# Design review: an antibody Fv against carbon storage regulator

The target is carbon storage regulator from Pseudomonadaceae: MGYLTLSRRPGEKLRLTVAPGANLDDLVRHLTTDGVTIMCGEVSGGRVRLAIHAPAELKVLRAELMEDTSTEV

The starting Fv, with heavy (HC) and light (LC) chains each numbered sequentially: VH: EVKLVESGGDLVKPGGSLKLSCAASGFTFSNYWMSWVRQTPDKRLEWVATIEQGSKLKYYPDSVKGRFTISRDNAKNTLYLQIDSLKSEDTAIYFCARDLFVLIFAYWGQGTSVTVSS VL: DIVMTQSPATLSVTPGDRVSLSCRASQTIDDNLHWYQQKSHESPRLLIKFADQLVSGIPSRFSGSGSGSDFTLSINSVEPEDVGVYYCQNTLIQPTTFGGGTKLEIK

Folding the sequences together gives this model.
């Protein structure tokens, strides 16, 4: 467990996914005991600072670094 | 005025233990994350511990995990670092810091010196 | 762990010079880069947060730039009081890591 820090502008996304090879029983246990914590920091320049504390069984990704093929119009 | 005063640094033998203290004043201590950062003799800076306001979250680098324990007493406005199983590479000046945001060190104390020597 | 590499190791200047100190991260860290100054016999002082945001109380001759993995601290007119060691710090991911420092000295 550790913190990842990043900033987001309006409309930008972040994605939580199960890490490859993760033990799912451990994931459920860590979510049940600690959860996922997202701390908001300073808002400036049209961006919000986020610090995300998540179980090692989750990957936290900036969605713009992944191909987003979902389109709803 | 934000003020942080470290104490408890000493000359100790390898394998020994030491408890550092940091007395805080000039701000509402219980509202802030607090950290310890050390500066080794070669002037390198190394983060060693961070604690959340309510002591629910504590973080350490692998180099000290299991040997260092950060704690705080919000009623006494005091931050602590328990250092066990001391090694020569733990020789450093230990600074208390108030975090601006997680792991960004806006205010620093003057440091307390720890020397680990046979 | 993310390695922060600073250059040059030492920079000797004349008061009034414009100077630039380099910091490079071993992977992209977006703007999660902060600069500290440490004068002789003092503790570090936060100068710049998030690559380019000047901290309150820091002289305006200091500025930061860069994003991703390549960052610069600039002093547009060095003063004698700026002598010291400058460190960059990554806070993208735990553990937070510092560069080895750039020593700024006056000729």
């Amino acid at each position: 467990m550790g913190y990842l820090t990043l900033s987001r502008r309006p409309g930008e996304k972040l994605r939580l996914t199960v890490a490859p090879g993760a033990n799912l029983d451990d994931l459920v246990r860590h979510l049940t005991t600690d959860g996922v914590t997202i701390m908001c920091g300073e808002v400036s320049g049209g961006r919000v600072r986020l610090a995300i504390h998540a179980p090692a069984e989750l990957k936290v990704l900036r969605a713009e670094l992944m191909e987003d093929t979902s389109t709803e119009v | 005025e934000v003020k942080l005063v470290e104490s408890g640094g000493d000359l100790v033998k390898p394998g020994g233990s030491l408890k550092l203290s940091c007395a805080a004043s000039g701000f509402t201590f219980s509202n802030y994350w607090m950290s310890w950062v050390r500066q080794t003799p070669d002037k390198r800076l190394e983060w060693v511990a961070t604690i959340e306001q309510g002591s629910k979250l504590k973080y350490y680098p692998d180099s000290v995990k299991g040997r260092f324990t950060i704690s705080r007493d919000n009623a006494k406005n005091t931050l602590y670092l328990q250092i066990d199983s001391l090694k020569s590479e733990d020789t450093a000046i230990y600074f208390c810091a108030r975090d601006l945001f997680v792991l960004i060190f806006a205010y620093w104390g003057q440091g307390t010196s720890v020397t680990v020597s046979s | 762990d993310i390695v922060m590499t600073q250059s040059p190791a030492t920079l000797s200047v004349t008061p009034g010079d414009r100077v630039s100190l380099s910091c490079r991260a071993s992977q992209t860290i977006d703007d999660n880069l902060h600069w500290y100054q440490q004068k002789s016999h003092e503790s570090p002082r936060l100068l710049i947060k998030f690559a380019d945001q000047l901290v309150s109380g820091i002289p305006s001759r200091f500025s930061g730039s860069g994003s991703g993995s390549d960052f610069t601290l600039s002093i547009n007119s060095v003063e004698p009081e700026d002598v010291g060691v400058y460190y960059c710090q990554n806070t993208l991911i735990q553990p937070t890591t510092f560069g080895g420092g750039t020593k700024l000295e006056i000729k």

All structures and binding outcomes described here are computed predictions rather than measurements.

## Step 1

LC Asp31 to Lys, LC Phe50 to Val and LC Gln94 to Leu together rank lower than the starting design, which remains the running best. Originally, LC Asp31 forms a salt bridge with target Arg49, LC Phe50 rests against that arginine, and LC Gln94 grazes the target's N-terminus. The mutant cannot be placed reliably, so its contacts are unknown, but a lysine facing the arginine plausibly turns attraction into repulsion.

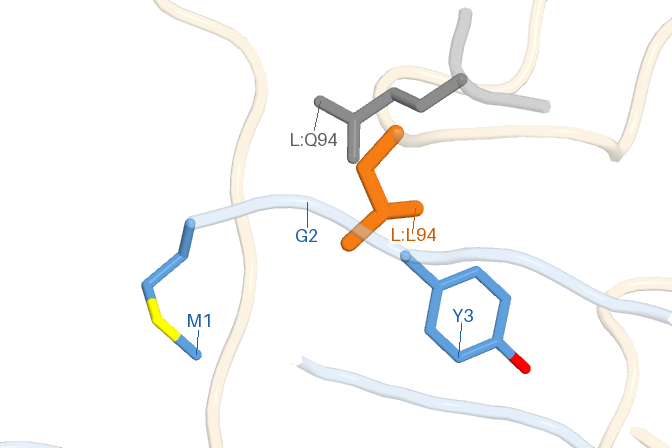
LC Gln94 to Leu beside target Met1, Gly2 and Tyr3, with the old side chain gray, the new one orange and target residues blue. Here and below, any dashes link polar atoms that lie close in one sampled model; the description keeps to bonds found in a majority of the models.

## Step 2

With HC Asp99 to Asn, HC Leu103 to Ala, LC Leu92 to His and LC Gln94 to Thr, predicted binding is much stronger. This becomes the running best.

In CDR-L3, LC His92 keeps leucine's packing against target Leu4 and its backbone pairing with target Thr5, while adding hydrogen bonds to that threonine through both ring and backbone. LC Thr94 settles against target Gly2 and Tyr3, bonding backbone to backbone with the latter. HC Asn99 has no stable contact, and HC Ala103 only brushes target Tyr3. Better pairing with the target's N-terminal strand probably outweighs a lost hydrogen bond from HC Tyr59 to target His53, though no mutation is tested alone.

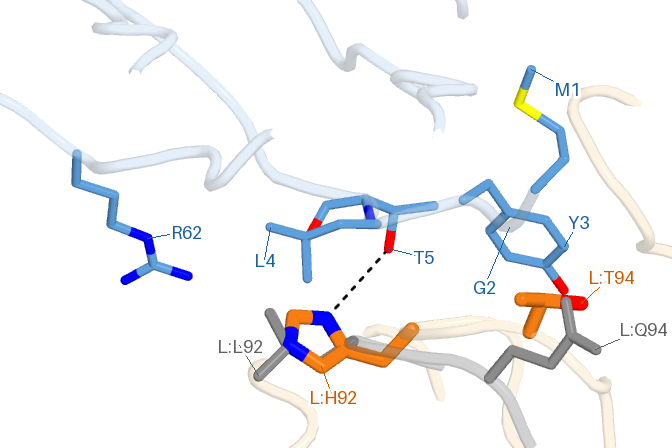
LC Leu92 to His and LC Gln94 to Thr, with target Met1 through Thr5 and Arg62.

## Step 3

The combination of HC Trp33 to Tyr, HC Tyr59 to Thr, LC Thr91 to Tyr and LC Thr96 to Arg is expected to hurt and is set aside. Both HC positions trade contact with target His53 for target Tyr3, whose backbone also accepts a hydrogen bond from LC Arg96. LC Tyr91 adds packing against target Thr5, but HC Val102 leaves target Ala51. The gains near the N-terminus apparently do not repay the packing lost elsewhere.

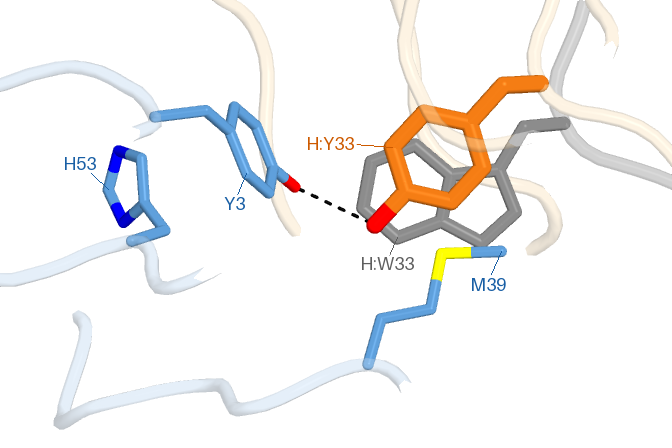
HC Trp33 to Tyr, with target Tyr3, Met39 and His53.

## Step 4

HC Phe101 to Leu and LC Phe50 to Tyr give weaker predicted binding, and neither is kept. HC Phe101 spans target Thr5, Met39 through Gly41, and Arg49 through Ala51; leucine reaches only Met39 and Ala51 of that patch. LC Tyr50 still lies against target Arg49, so the likelier cause is the loss of a broad, flat ring across the target's strands.

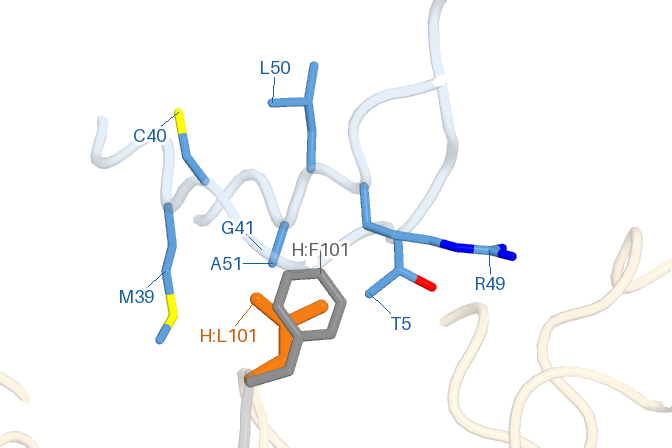
HC Phe101 to Leu, with target residues including Met39, Gly41, Arg49 and Ala51.

## Step 5

Mutating HC Ala103 to Val, LC Gln53 to Glu, LC His92 to Leu and LC Thr94 to Trp ranks far lower than the running best. LC Leu92 still touches target Leu4 but has no hydrogen bonds to target Thr5. LC Trp94 bonds to the target Tyr3 backbone through its side chain, replacing the main-chain pairing. LC Glu53 gains bonds to target Arg49 and Ser44 but approaches the like-charged target Glu42, while HC Val103 makes no lasting contact. Disrupted strand pairing is a plausible main cost.

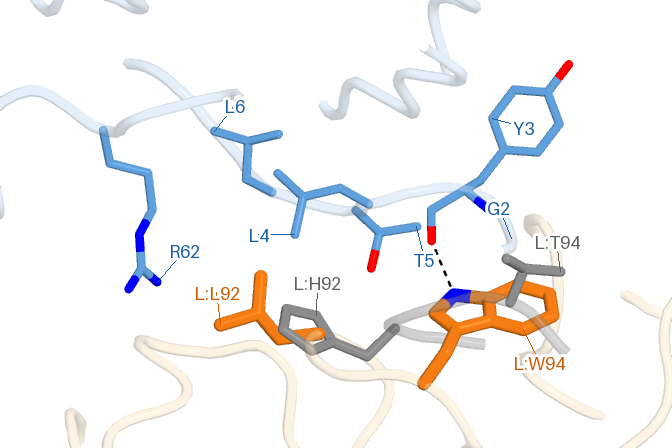
LC His92 to Leu and LC Thr94 to Trp, with target Gly2 through Leu6 and Arg62.

## Step 6

HC Ala103 to Leu, LC Asp30 to Glu, LC Val55 to Glu and LC His92 to Leu are expected to hurt greatly and are dropped. LC Glu30 preserves the salt bridge to target Arg62, HC Leu103 meets target Tyr3, and LC position 55 stays out of contact. The conspicuous change is at LC Leu92, which only skims the strand that histidine holds by hydrogen bonds. This again suggests that the position needs more than hydrophobic bulk.

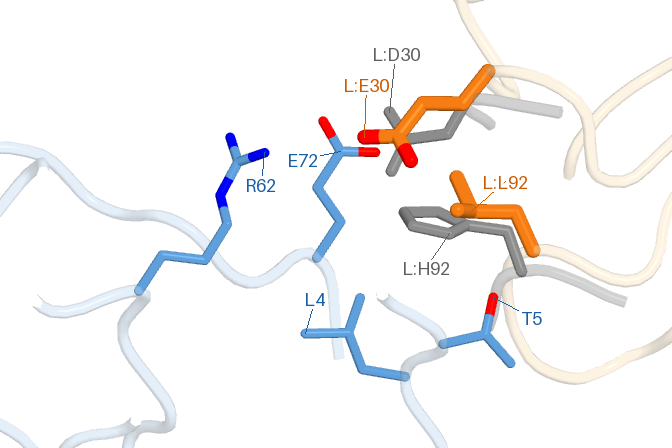
LC His92 to Leu and LC Asp30 to Glu, with target Leu4, Thr5, Arg62 and Glu72.

## Step 7

After LC Asp31 to Asn, LC Phe50 to Asp and LC Thr94 to Ala, predicted binding is much weaker, so the running best stands. LC Asn31 reduces a salt bridge with target Arg49 to a hydrogen bond. LC Asp50 supplies a replacement bridge, but gives up the aromatic ring and puts negative charge near target Glu42. Since LC Ala94 retains threonine's packing and backbone bond, the changes around the arginine are the more visible suspects.

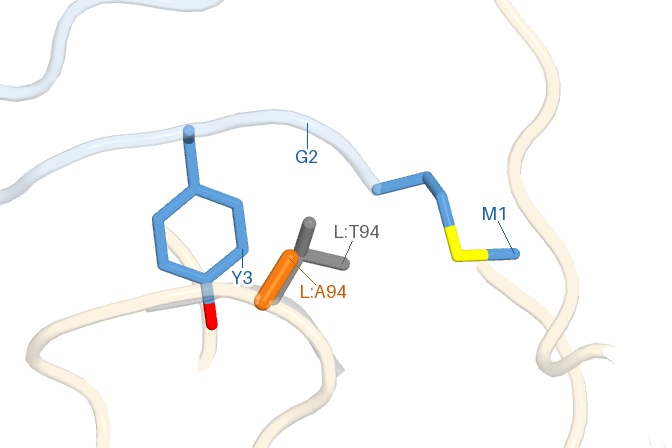
LC Thr94 to Ala, with target Met1, Gly2 and Tyr3.

## Step 8

A design with HC Phe101 to Trp, LC Phe50 to Ser and LC Thr96 to His ranks far lower and is discarded. HC Trp101 covers most of phenylalanine's patch, and LC His96 gains packing and a hydrogen bond with target Tyr3. However, the small LC Ser50 scarcely reaches target Arg49, HC Trp33 loses target His53, and HC Leu57 loses target Thr37. These scattered packing losses may explain the drop.

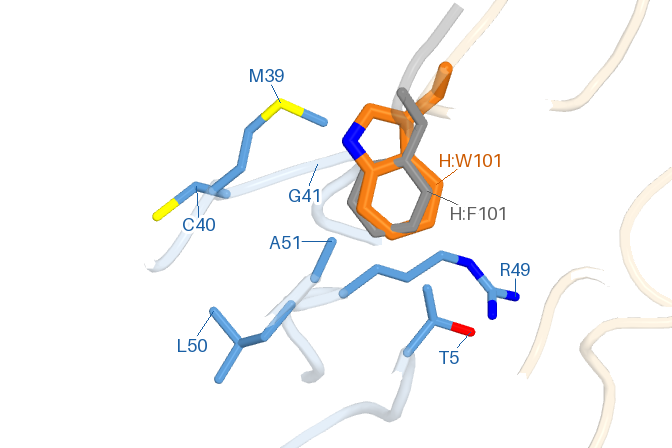
HC Phe101 to Trp, with target residues including Thr5, Met39, Arg49 and Ala51.

## Step 9

HC Trp33 to Ile, HC Tyr59 to Arg and LC Thr91 to Tyr weaken predicted binding and are not retained. Both aromatic contacts with target His53 disappear, leaving a hydrogen bond from HC Arg59. LC Tyr91 gains contacts with target Tyr3 and Thr5, while neighboring LC His92 loses part of its bonding to that threonine. As in step 3, extra contact with target Tyr3 seems a poor exchange for the HC rings.

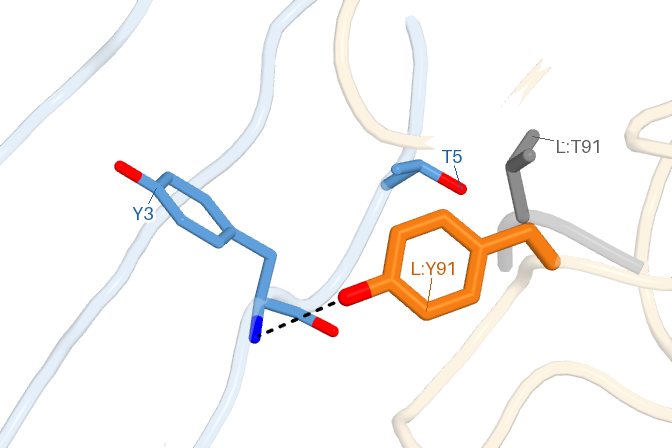
LC Thr91 to Tyr, with target Tyr3 and Thr5.

## Step 10

Pairing HC Phe101 to Asn with LC His92 to Gln is expected to hurt, leaving the running best unchanged. HC Asn101 replaces broad packing with a hydrogen bond to the target Glu42 backbone. LC Gln92 keeps the main-chain bonds to target Thr5 but lacks those made by histidine's ring. Either loss could account for the result.

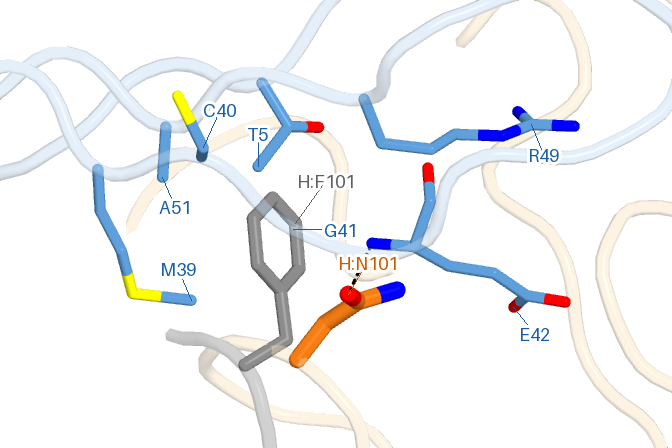
HC Phe101 to Asn, with target residues including Met39, Glu42, Arg49 and Ala51.

## Step 11

With HC Gln53 to Glu, HC Lys56 to Arg and HC Lys58 to Ile, the design ranks higher and becomes the running best. None of these CDR-H2 positions holds a stable target contact before or after, so direct contacts do not explain the gain. The effect may come through their neighbors: HC Leu57 now reaches target His53, and HC Tyr59 reaches target Gly2 and Tyr3. The design improves despite losing the side-chain-to-side-chain bond between LC His92 and target Thr5.

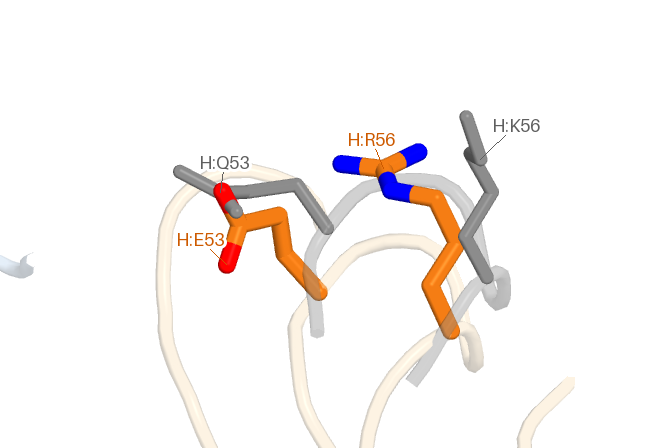
HC Lys56 to Arg and HC Gln53 to Glu, with no target residue near enough to show.

## Step 12

HC Tyr59 to Asn, HC Phe101 to Tyr, LC Thr28 to Ile and LC Asn32 to Glu leave predicted binding about the same and are not adopted. HC Tyr101 preserves most of the ring packing and hydrogen-bonds to the backbone of target Leu50 and Ala51. LC Glu32 adds a salt bridge to target Arg49. In contrast, HC Asn59 keeps only target Met1 from tyrosine's wide footprint, and LC position 28 remains uninvolved. Gains and losses may cancel.

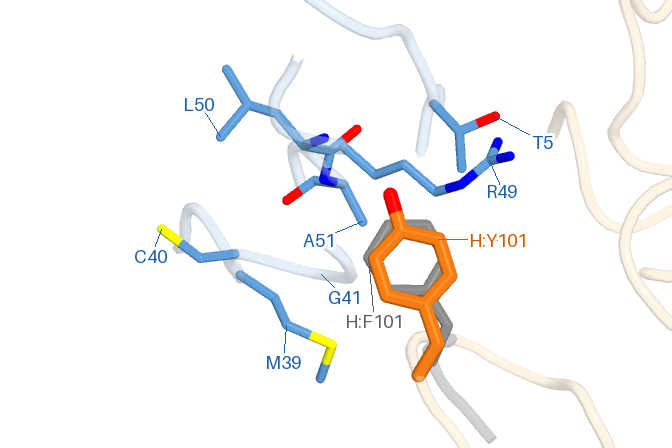
HC Phe101 to Tyr, with target residues including Met39, Arg49, Leu50 and Ala51.

## Step 13

Combining LC Asp30 to Leu, LC Phe50 to Asn, LC Gln53 to Lys and LC Thr94 to Tyr makes predicted binding much weaker, and all are dropped. LC Leu30 exchanges the salt bridge with target Arg62 for contact with target Leu6. LC Asn50 and LC Tyr94 maintain their predecessors' contacts, while LC Lys53 finds no steady partner. The missing bridge may contribute, as may reduced contact between CDR-H2 and target Tyr3 and His53.

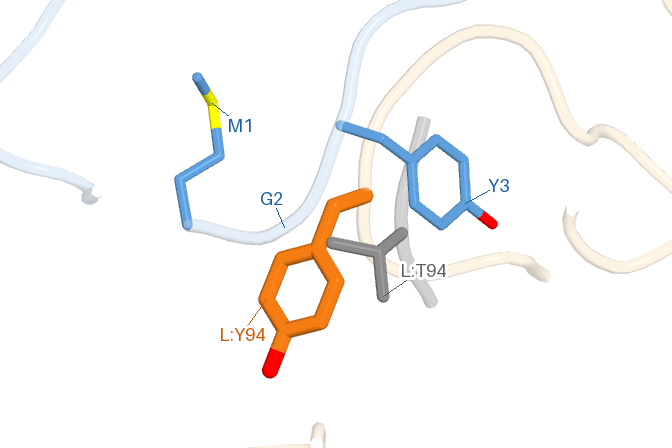
LC Thr94 to Tyr, with target Met1, Gly2 and Tyr3.

## Step 14

HC Ala103 to Phe with LC Asp30 to Gln ranks far lower than the running best. No dependable model of the complex emerges, so any explanation is tentative. Neutral glutamine cannot reproduce the salt bridge to target Arg62, and phenylalanine may crowd the spot where alanine just reaches target Tyr3.

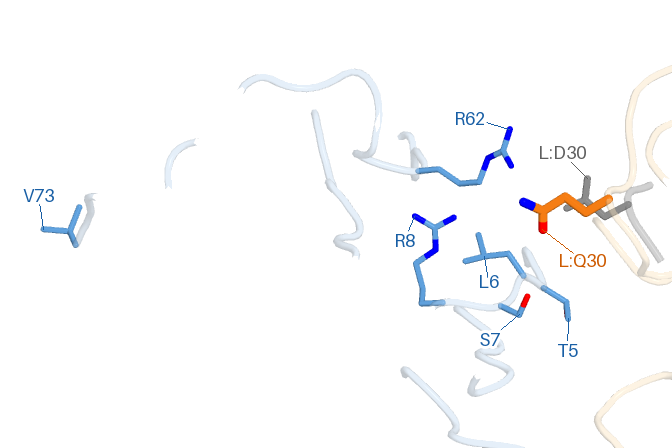
LC Asp30 to Gln, with target Thr5 through Arg8, Arg62 and Val73.

## Step 15

HC Val102 to Trp and LC His92 to Gln are expected to hurt substantially and are rejected. HC Trp102 adds target Thr5 to valine's contacts with target Tyr3 and Ala51, but HC Trp33 and HC Leu57 both lose target His53, perhaps because the bulky ring shifts the heavy chain. Of histidine's hydrogen bonds to target Thr5, LC Gln92 keeps only the backbone pairing.

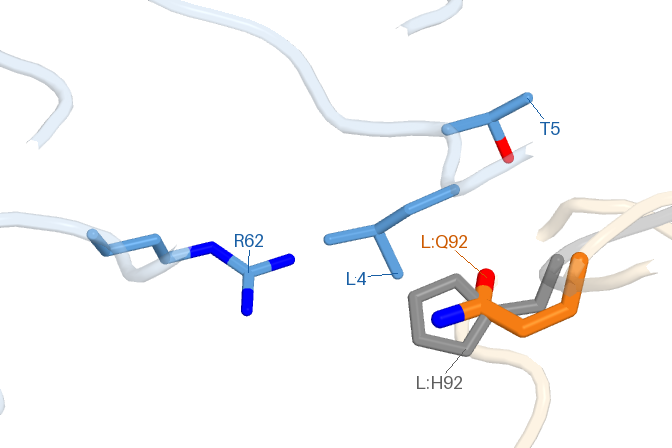
LC His92 to Gln, with target Leu4, Thr5 and Arg62.

## Step 16

With HC Asn31 to Ser and LC Ile93 to Arg, predicted binding is stronger, and both are kept. HC position 31 has no persistent target contact in either form. LC Ile93 only grazes target Tyr3, whereas arginine lies against target Leu4, possibly using the hydrocarbon part of its long side chain. That added packing may explain the gain, although the mutations are not tested separately.

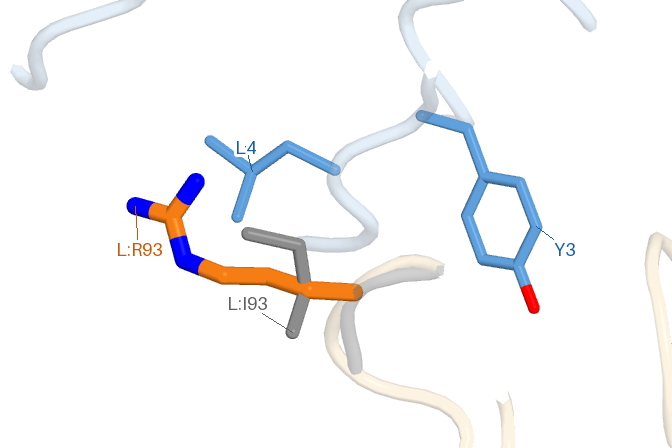
LC Ile93 to Arg, with target Tyr3 and Leu4.

## The overall best design

The best design carries the mutations of steps 2, 11 and 16: VH: EVKLVESGGDLVKPGGSLKLSCAASGFTFSSYWMSWVRQTPDKRLEWVATIEEGSRLIYYPDSVKGRFTISRDNAKNTLYLQIDSLKSEDTAIYFCARNLFVAIFAYWGQGTSVTVSS VL: DIVMTQSPATLSVTPGDRVSLSCRASQTIDDNLHWYQQKSHESPRLLIKFADQLVSGIPSRFSGSGSGSDFTLSINSVEPEDVGVYYCQNTHRTPTTFGGGTKLEIK

It ranks far higher than the start, and its interface is predicted with moderate confidence.

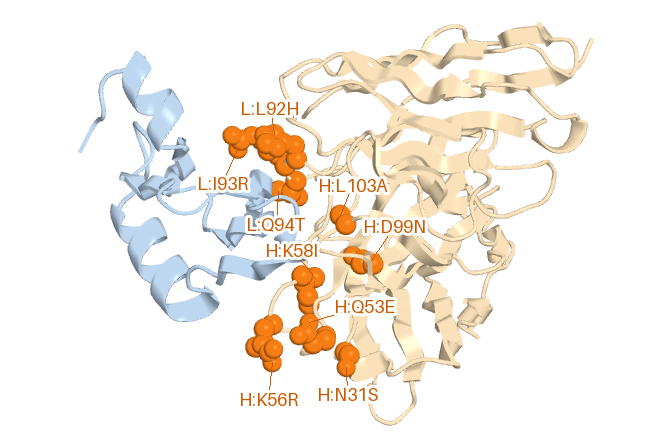
The final complex, with the target pale blue, the binder pale orange and side chains that differ from the start as orange spheres.

## What this target wants from a binder

The predictions favor a CDR-L3 that pairs with the target's N-terminal strand: LC His92 hydrogen-bonding to target Thr5, LC Arg93 against target Leu4, and LC Thr94 along target Gly2 and Tyr3. LC Asn32 and LC Thr91 supply further bonds to target Thr5.

They also favor a flat aromatic at HC position 101, over target Met39, Gly41 and Ala51. Phenylalanine is the retained choice and tyrosine a possible alternative, with compact HC Val102 and HC Ala103 alongside. HC Trp33, HC Leu57 and HC Tyr59 provide packing around target His53. The target's arginines suit acidic partners, LC Asp30 for target Arg62 and LC Asp31 for target Arg49, with LC Phe50 resting against the latter.

Because every step combines mutations, these preferences are inferences. On that basis, the predictions argue against replacing LC His92 or LC Phe50, removing the acids at LC positions 30 and 31, or placing an acid near target Glu42. They also disfavor enlarging HC positions 102 and 103, losing the ring at HC position 101, and trading packing around target His53 for more contact with target Tyr3.